# Nanobody variants against a helical face of Cmr5

A helical surface that mixes aromatic and aliphatic side chains with charged ones poses a double problem: a binder must cover the nonpolar groups without stranding the polar ones away from water. The site examined here, on the CRISPR system Cmr subunit Cmr5 from Thermaceae, was such a surface. All structures and outcomes below were computed, and none was measured in a laboratory.

Target sequence: MRTRSQVWAQKAYEKVREAAKGEGRGEYRDMALKLPVLVRQAGLSQALAFVDSRGKEAHKALGNDLAQVLGYRDLRELAEAAREAELLQYLRLTREVLAAAEWFKRFAQALIEE

Starting nanobody sequence: EVQLLESGGGEVQPGGSLRLSCAASGFTFRNALMSWYRQAPGKQREWVSTIISESFINYAESVKGRFTISRDNAKNTLYLQMSSLRAEDTAVYYCAKDETVFGTSESDVDSWGQGTLVTVKP

Predicted structure:
Amino acid sequence: MRTRSQVWAQKAYEKVREAAKGEGRGEYRDMALKLPVLVRQAGLSQALAFVDSRGKEAHKALGNDLAQVLGYRDLRELAEAAREAELLQYLRLTREVLAAAEWFKRFAQALIEE
Amino acid sequence: EVQLLESGGGEVQPGGSLRLSCAASGFTFRNALMSWYRQAPGKQREWVSTIISESFINYAESVKGRFTISRDNAKNTLYLQMSSLRAEDTAVYYCAKDETVFGTSESDVDSWGQGTLVTVKP
């Protein structure tokens, strides 16, 4: 039986593997490496808004992939859930986003050079 | 066609060391998820270790600290350095092109090698 974190890890691996084939893989990697720190330093809602505001499609793709791993349709839906969450749900969602983002960071480092 | 050829198996005393190699061809090796599995006589095949790169390496608890997985992408070769070998490490060791990052089921393995026998004498 797989834990929830192991399921997220597998799904994140599959997303990053596909992103690594694209021309925007470097930008995808950059966002994947930055996102955990953004969440810790700026908070969940501000970090998600920052990613959603990027002009580069690869940055948005990282955000959308993370949202889908967590069971949301896209980054917009995840960001809306964060904005609407009461305190306990917001803290839980923050923890979940951080856990998934750490998997994306680890796989981006493993699968995408520079 | 994917081909995986293991070598380096043999007999060794308890506490000894062996290095297994797996020559890979027929696919893009560089970023493929590669694993070692083993099968002791009369038992199910079990996962041993997985590598994508130096940034992603995992081991089964039973071998952690004693086995080291590595790869040489220039030579298309996967390695397993085994040390502090014990009788329970006796098994046929298989190289695998794998699809899962936490290897708990062989059903997700894309391709298997033929295996190389490691015997740790009592």

Residues were numbered sequentially along each chain, without an antibody numbering scheme. Each design was built on and compared with the baseline, the best design up to that point.

## 1. Val101Thr

Val101 in the binder's CDR3 packed against target Ala9, Gln10, Tyr13 and Phe107 and made a backbone hydrogen bond to Gln10. With threonine, predicted affinity decreased sharply. No reliable pose emerged. Threonine is close to valine in shape, so the likely cost was a hydroxyl in nonpolar surroundings.

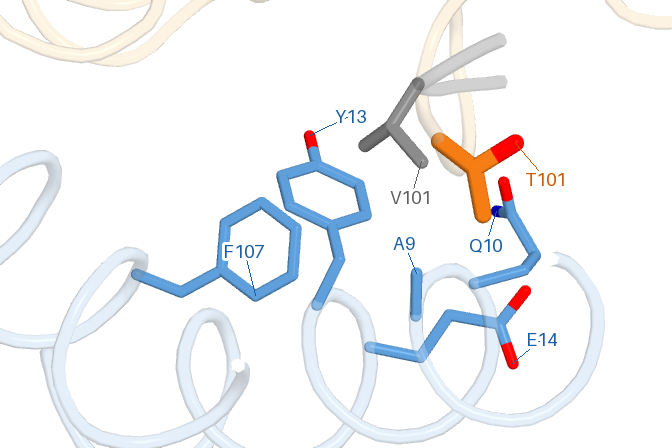
Val101Thr overlaid on the baseline pose, with the old side chain gray, the new one orange, and target Ala9, Gln10, Tyr13 and Phe107 blue. Here and below, any dashes link polar atoms that lie close in one sampled model; the text counts only contacts that most of the models share.

## 2. Phe102Tyr

This change added a hydroxyl to the CDR3 ring that lay against target Gln6, Ala9 and Trp103. Predicted affinity decreased, and the binder's placement became uncertain. The hydroxyl may have lacked room or a hydrogen-bonding partner.

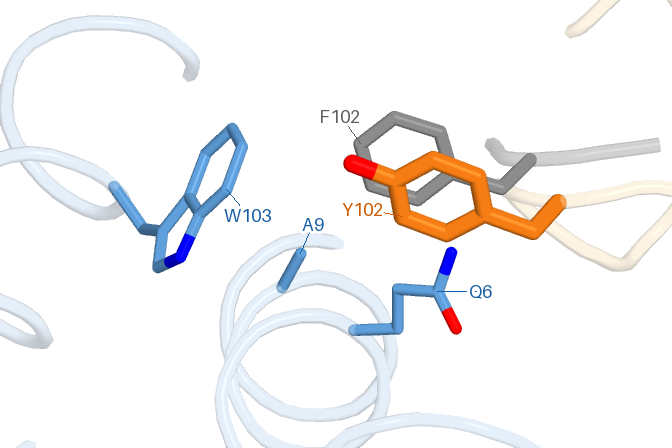
Phe102Tyr beside target Gln6, Ala9 and Trp103.

## 3. Asp98Ser

Serine replaced CDR3 Asp98, which had no steady contact with the target. Predicted affinity increased, and the change entered the baseline.

Ser98 made no steady contact either. Elsewhere, binder Asn31 gained a backbone hydrogen bond to target Tyr13, while binder Arg30 and Phe56 gained packing against Glu113 and Trp103, respectively. Binder Leu33 lost contact with Tyr13, as did Ile52 with Ala110 and Leu111. The benefit was presumably indirect, perhaps through loop conformation.

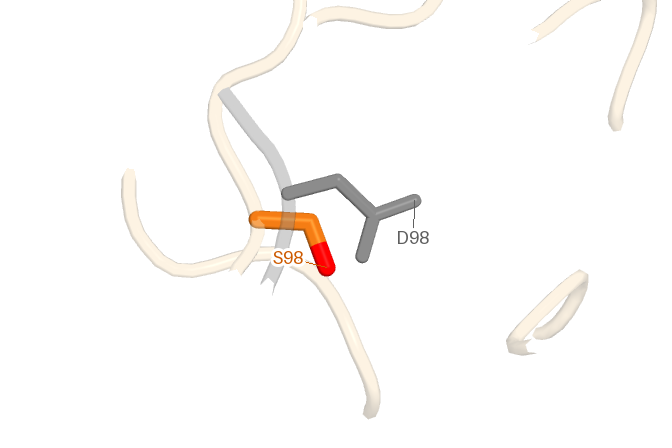
Asp98Ser, with no target residue near enough to be drawn.

## 4. Ser55Tyr and Phe102Gly

Tyrosine replaced CDR2 Ser55, which made a backbone hydrogen bond to target Arg106, and glycine replaced Phe102, which touched target Gln6, Ala9 and Trp103. The pair caused a large decrease in predicted affinity and left no dependable pose. Loss of the phenyl ring was a plausible cause, but the effects could not be separated.

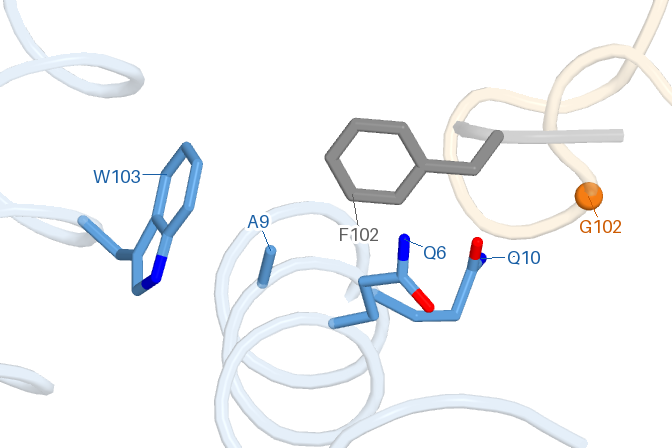
Phe102Gly overlaid on the baseline pose, near target Gln6, Ala9, Gln10 and Trp103.

## 5. Glu99Trp

CDR3 Glu99 formed a salt bridge with target Arg17 and a backbone hydrogen bond to Gln10. Tryptophan greatly decreased predicted affinity, and the complex could not be modelled with confidence. Removing the charge pair, adding a bulky ring, or both could have been responsible.

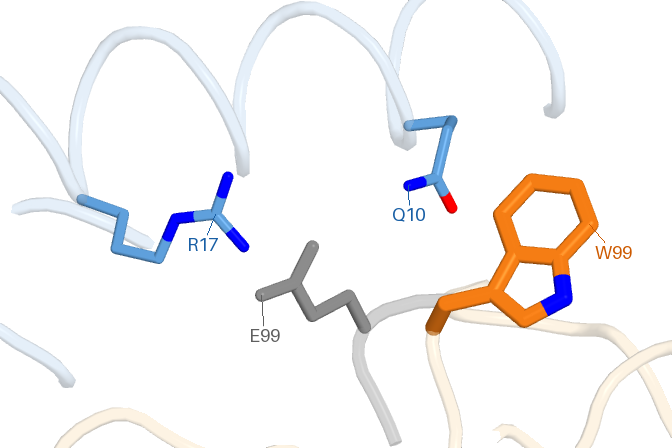
Glu99Trp with target Gln10 and Arg17.

## 6. Asn31Arg

In CDR1, Asn31 met target Tyr13 through a backbone hydrogen bond. Predicted affinity increased with arginine, which joined Ser98 in the baseline.

Arg31 kept that bond and also packed against target Arg17 and Leu111, suggesting that its reach outweighed any repulsion between like charges. Binder Arg30 gained a hydrogen bond to the backbone of target Ala110, Leu33 regained Tyr13, and Phe102 added a backbone hydrogen bond to target Arg2.

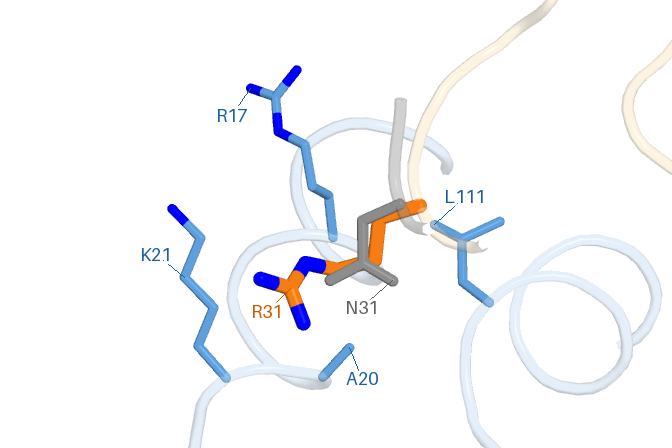
Asn31Arg among target Arg17, Ala20, Lys21 and Leu111.

## 7. Phe102Asn

Binder Phe102, now touching target Arg2 as well as Gln6, Ala9 and Trp103, became asparagine. Predicted affinity decreased steeply, with no trustworthy pose. A short, polar amide was probably a poor substitute for a ring packed against Trp103.

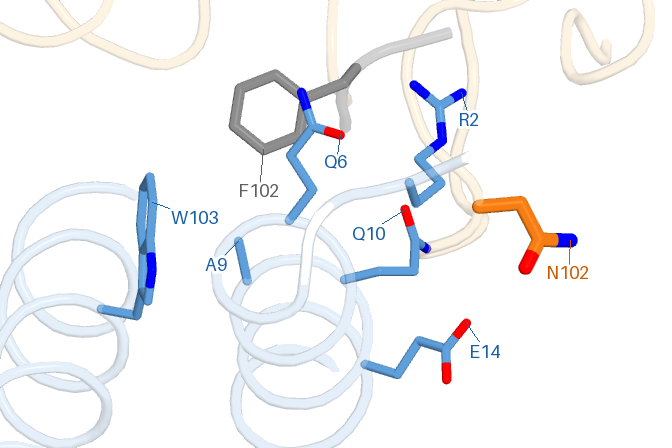
Phe102Asn overlaid on the baseline pose, near target Arg2, Gln6, Ala9 and Trp103.

## 8. Phe102Trp

The same phenylalanine, seated against target Gln6, Ala9 and Trp103, was exchanged for a larger aromatic residue. A large decrease in predicted affinity followed, and the binding geometry was unresolved. Aromatic character alone appeared insufficient, perhaps because the indole did not fit.

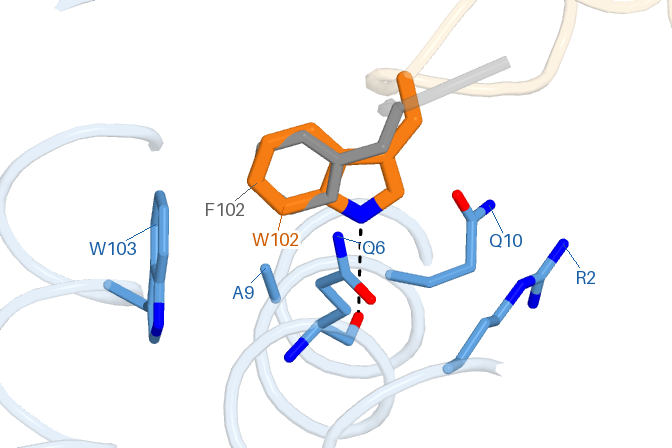
Phe102Trp with target Arg2, Gln6, Ala9, Gln10 and Trp103.

## 9. Val101Trp

Tryptophan replaced binder Val101, which in this baseline rested against target Gln10, Tyr13 and Phe107. Predicted affinity decreased greatly, and no convincing pose remained. Together with the threonine result, this suggested a snug space suited to a small nonpolar side chain.

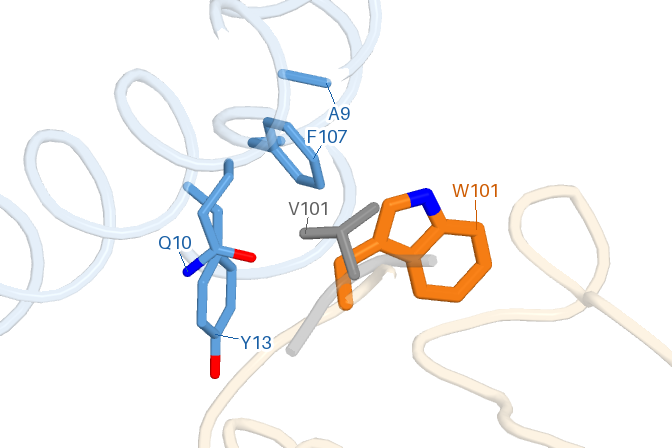
Val101Trp beside target Ala9, Gln10, Tyr13 and Phe107.

## 10. Arg30Glu and Arg31Leu

Both CDR1 arginines were changed. Arg30 had hydrogen-bonded to the backbone of target Gln109 and Ala110 and packed against Leu111 and Glu113, while Arg31 contacted target Tyr13, Arg17 and Leu111. Together, the changes sharply decreased predicted affinity.

Glu30 only grazed Leu111, while Leu31 kept the backbone bond to Tyr13 and packed against target Lys21. Binder Leu33, Phe56 and Phe102 lost their respective contacts with Tyr13, Trp103 and Arg2. Glutamate may have been repelled by Glu113, although neither change was tested alone.

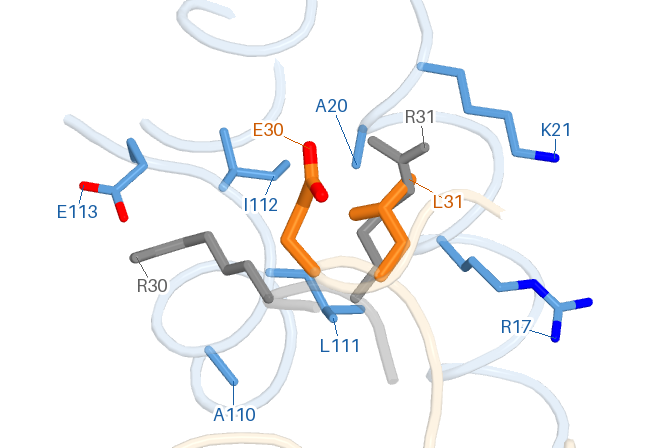
Arg30Glu and Arg31Leu with target Arg17, Lys21, Ala110, Leu111 and Glu113.

## 11. Thr100Ile

CDR3 Thr100 only brushed target Arg2 and Gln10. With isoleucine in its place, predicted affinity decreased steeply and the pose became uncertain. Such light contacts did not explain so large an effect.

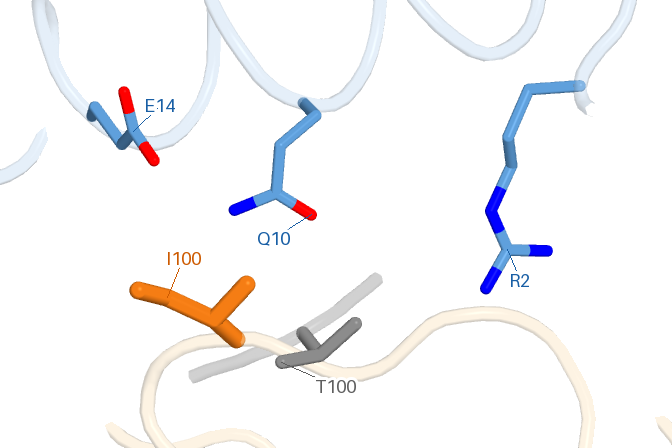
Thr100Ile overlaid on the baseline pose, near target Arg2, Gln10 and Glu14.

## 12. Phe102Met

A flexible, nonpolar chain replaced the binder ring that contacted target Gln6, Ala9 and Trp103. Predicted affinity decreased.

Met102 still packed against Gln6 and Trp103 but lost Ala9 and the backbone bond to Arg2. Binder Ile52 and Ser53 gained contacts, whereas Arg30 lost those with target Ala110, Leu111 and Glu113. Methionine seemed to reproduce only part of the ring's packing.

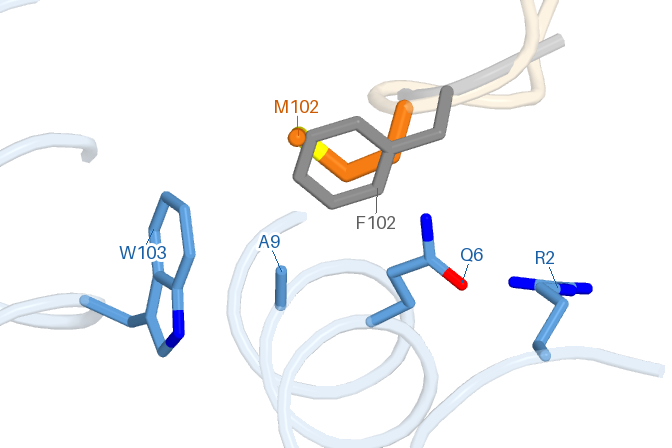
Phe102Met beside target Arg2, Gln6, Ala9 and Trp103.

## 13. Phe102Glu

This change put a carboxylate where binder Phe102 met target Gln6, Ala9 and Trp103. The decrease in predicted affinity was large, and no reliable pose was obtained. The cost of burying a charge probably exceeded any attraction to nearby target Arg2.

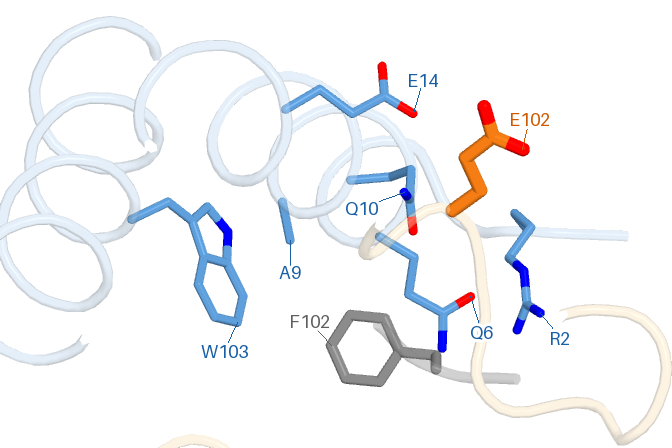
Phe102Glu overlaid on the baseline pose, near target Arg2, Gln6, Ala9 and Trp103.

## 14. Leu33Thr

CDR1 Leu33 leaned on target Tyr13. Threonine sharply decreased predicted affinity and left the binder without a well-defined position. The shorter, more polar side chain may have failed to cover the tyrosine ring.

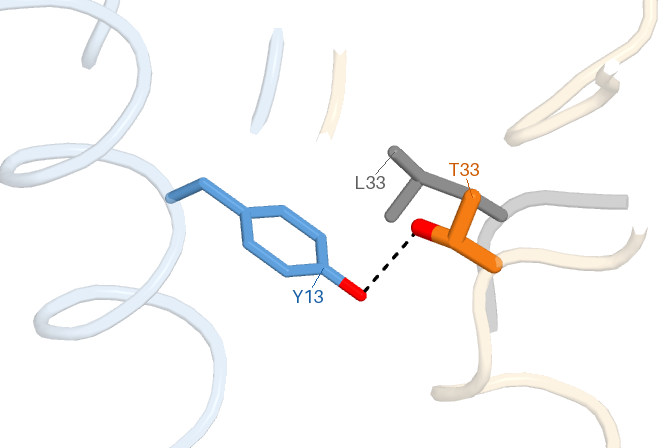
Leu33Thr next to target Tyr13.

## 15. Leu33Tyr

Tyrosine was placed at the same binder position, where leucine touched target Tyr13. Predicted affinity decreased greatly, again without a dependable pose. With both smaller and larger hydroxyl-bearing residues disfavored, leucine's size and nonpolar character appeared to suit this spot.

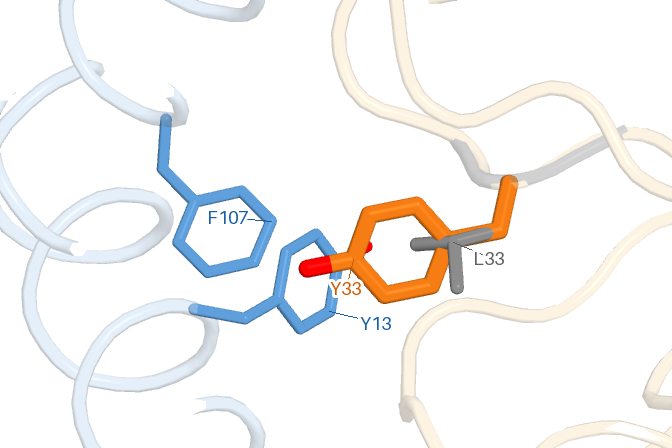
Leu33Tyr overlaid on the baseline pose, near target Tyr13 and Phe107.

## 16. Arg31Tyr and Ile52Leu

Tyrosine replaced binder Arg31, which contacted target Tyr13, Arg17 and Leu111, and leucine replaced CDR2 Ile52, which touched target Phe107. Predicted affinity increased greatly, and both changes were kept.

Tyr31 retained the arginine's contacts, added packing against target Ala20 and Lys21, and hydrogen-bonded to the Ala20 backbone. Leu52 reached target Tyr13, Ala110 and Leu111 as well as Phe107. Target Ala9 now met binder Val101 instead of Phe102, which also lost its bond to Arg2. Broader coverage of the helices probably explained the gain, but neither change could be credited alone.

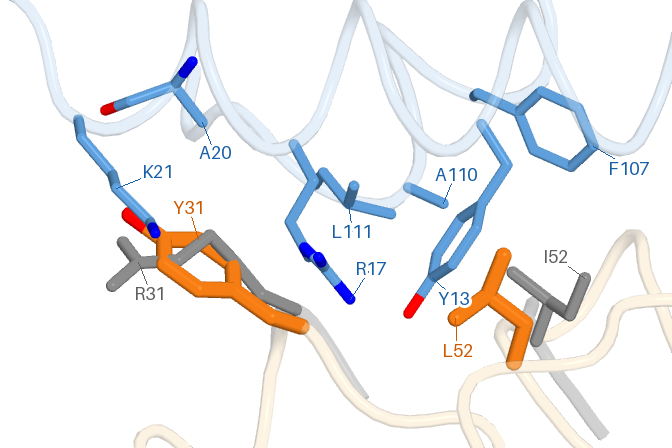
Arg31Tyr and Ile52Leu with target Tyr13, Arg17, Ala20, Lys21, Phe107, Ala110 and Leu111.

## The best design and the target's preferences

Design 16 ranked highest, with predicted affinity far above that of the start and a confidently modelled interface. Relative to the start, it carried Asn31Tyr, Ile52Leu and Asp98Ser.

Final sequence: EVQLLESGGGEVQPGGSLRLSCAASGFTFRYALMSWYRQAPGKQREWVSTILSESFINYAESVKGRFTISRDNAKNTLYLQMSSLRAEDTAVYYCAKSETVFGTSESDVDSWGQGTLVTVKP

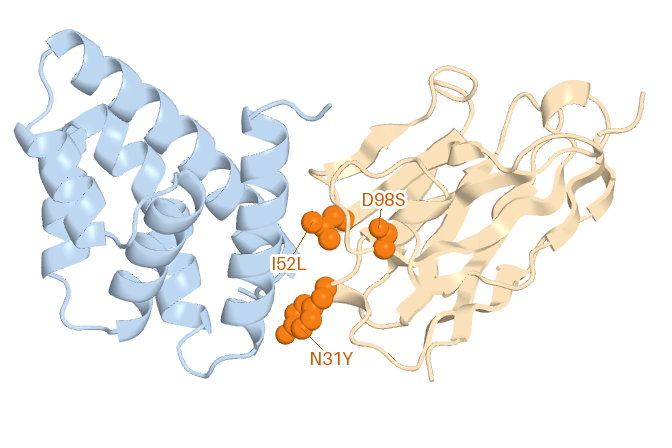
The final complex, with the target pale blue, the binder pale orange, and side chains that differ from the start as orange spheres.

The predictions favored closely fitted nonpolar side chains at the center of the interface: binder Val101 and Leu52 against target Tyr13 and Phe107, Leu33 against Tyr13, and Phe56 and Phe102 against Trp103. Around them, the favored design paired binder Glu99 with target Arg17 and binder Arg30 with target Glu113, while Tyr31 combined packing with a hydrogen bond to the target backbone. Serine was preferred to aspartate at binder position 98, and threonine to isoleucine at 100, despite little direct contact.

The predictions disfavored added polarity or bulk at binder positions 33 and 101, every tested replacement of Phe102, and designs that gave up the charge of Glu99 or reversed that of Arg30. Overall, they favored a snug hydrophobic core bordered by complementary charges.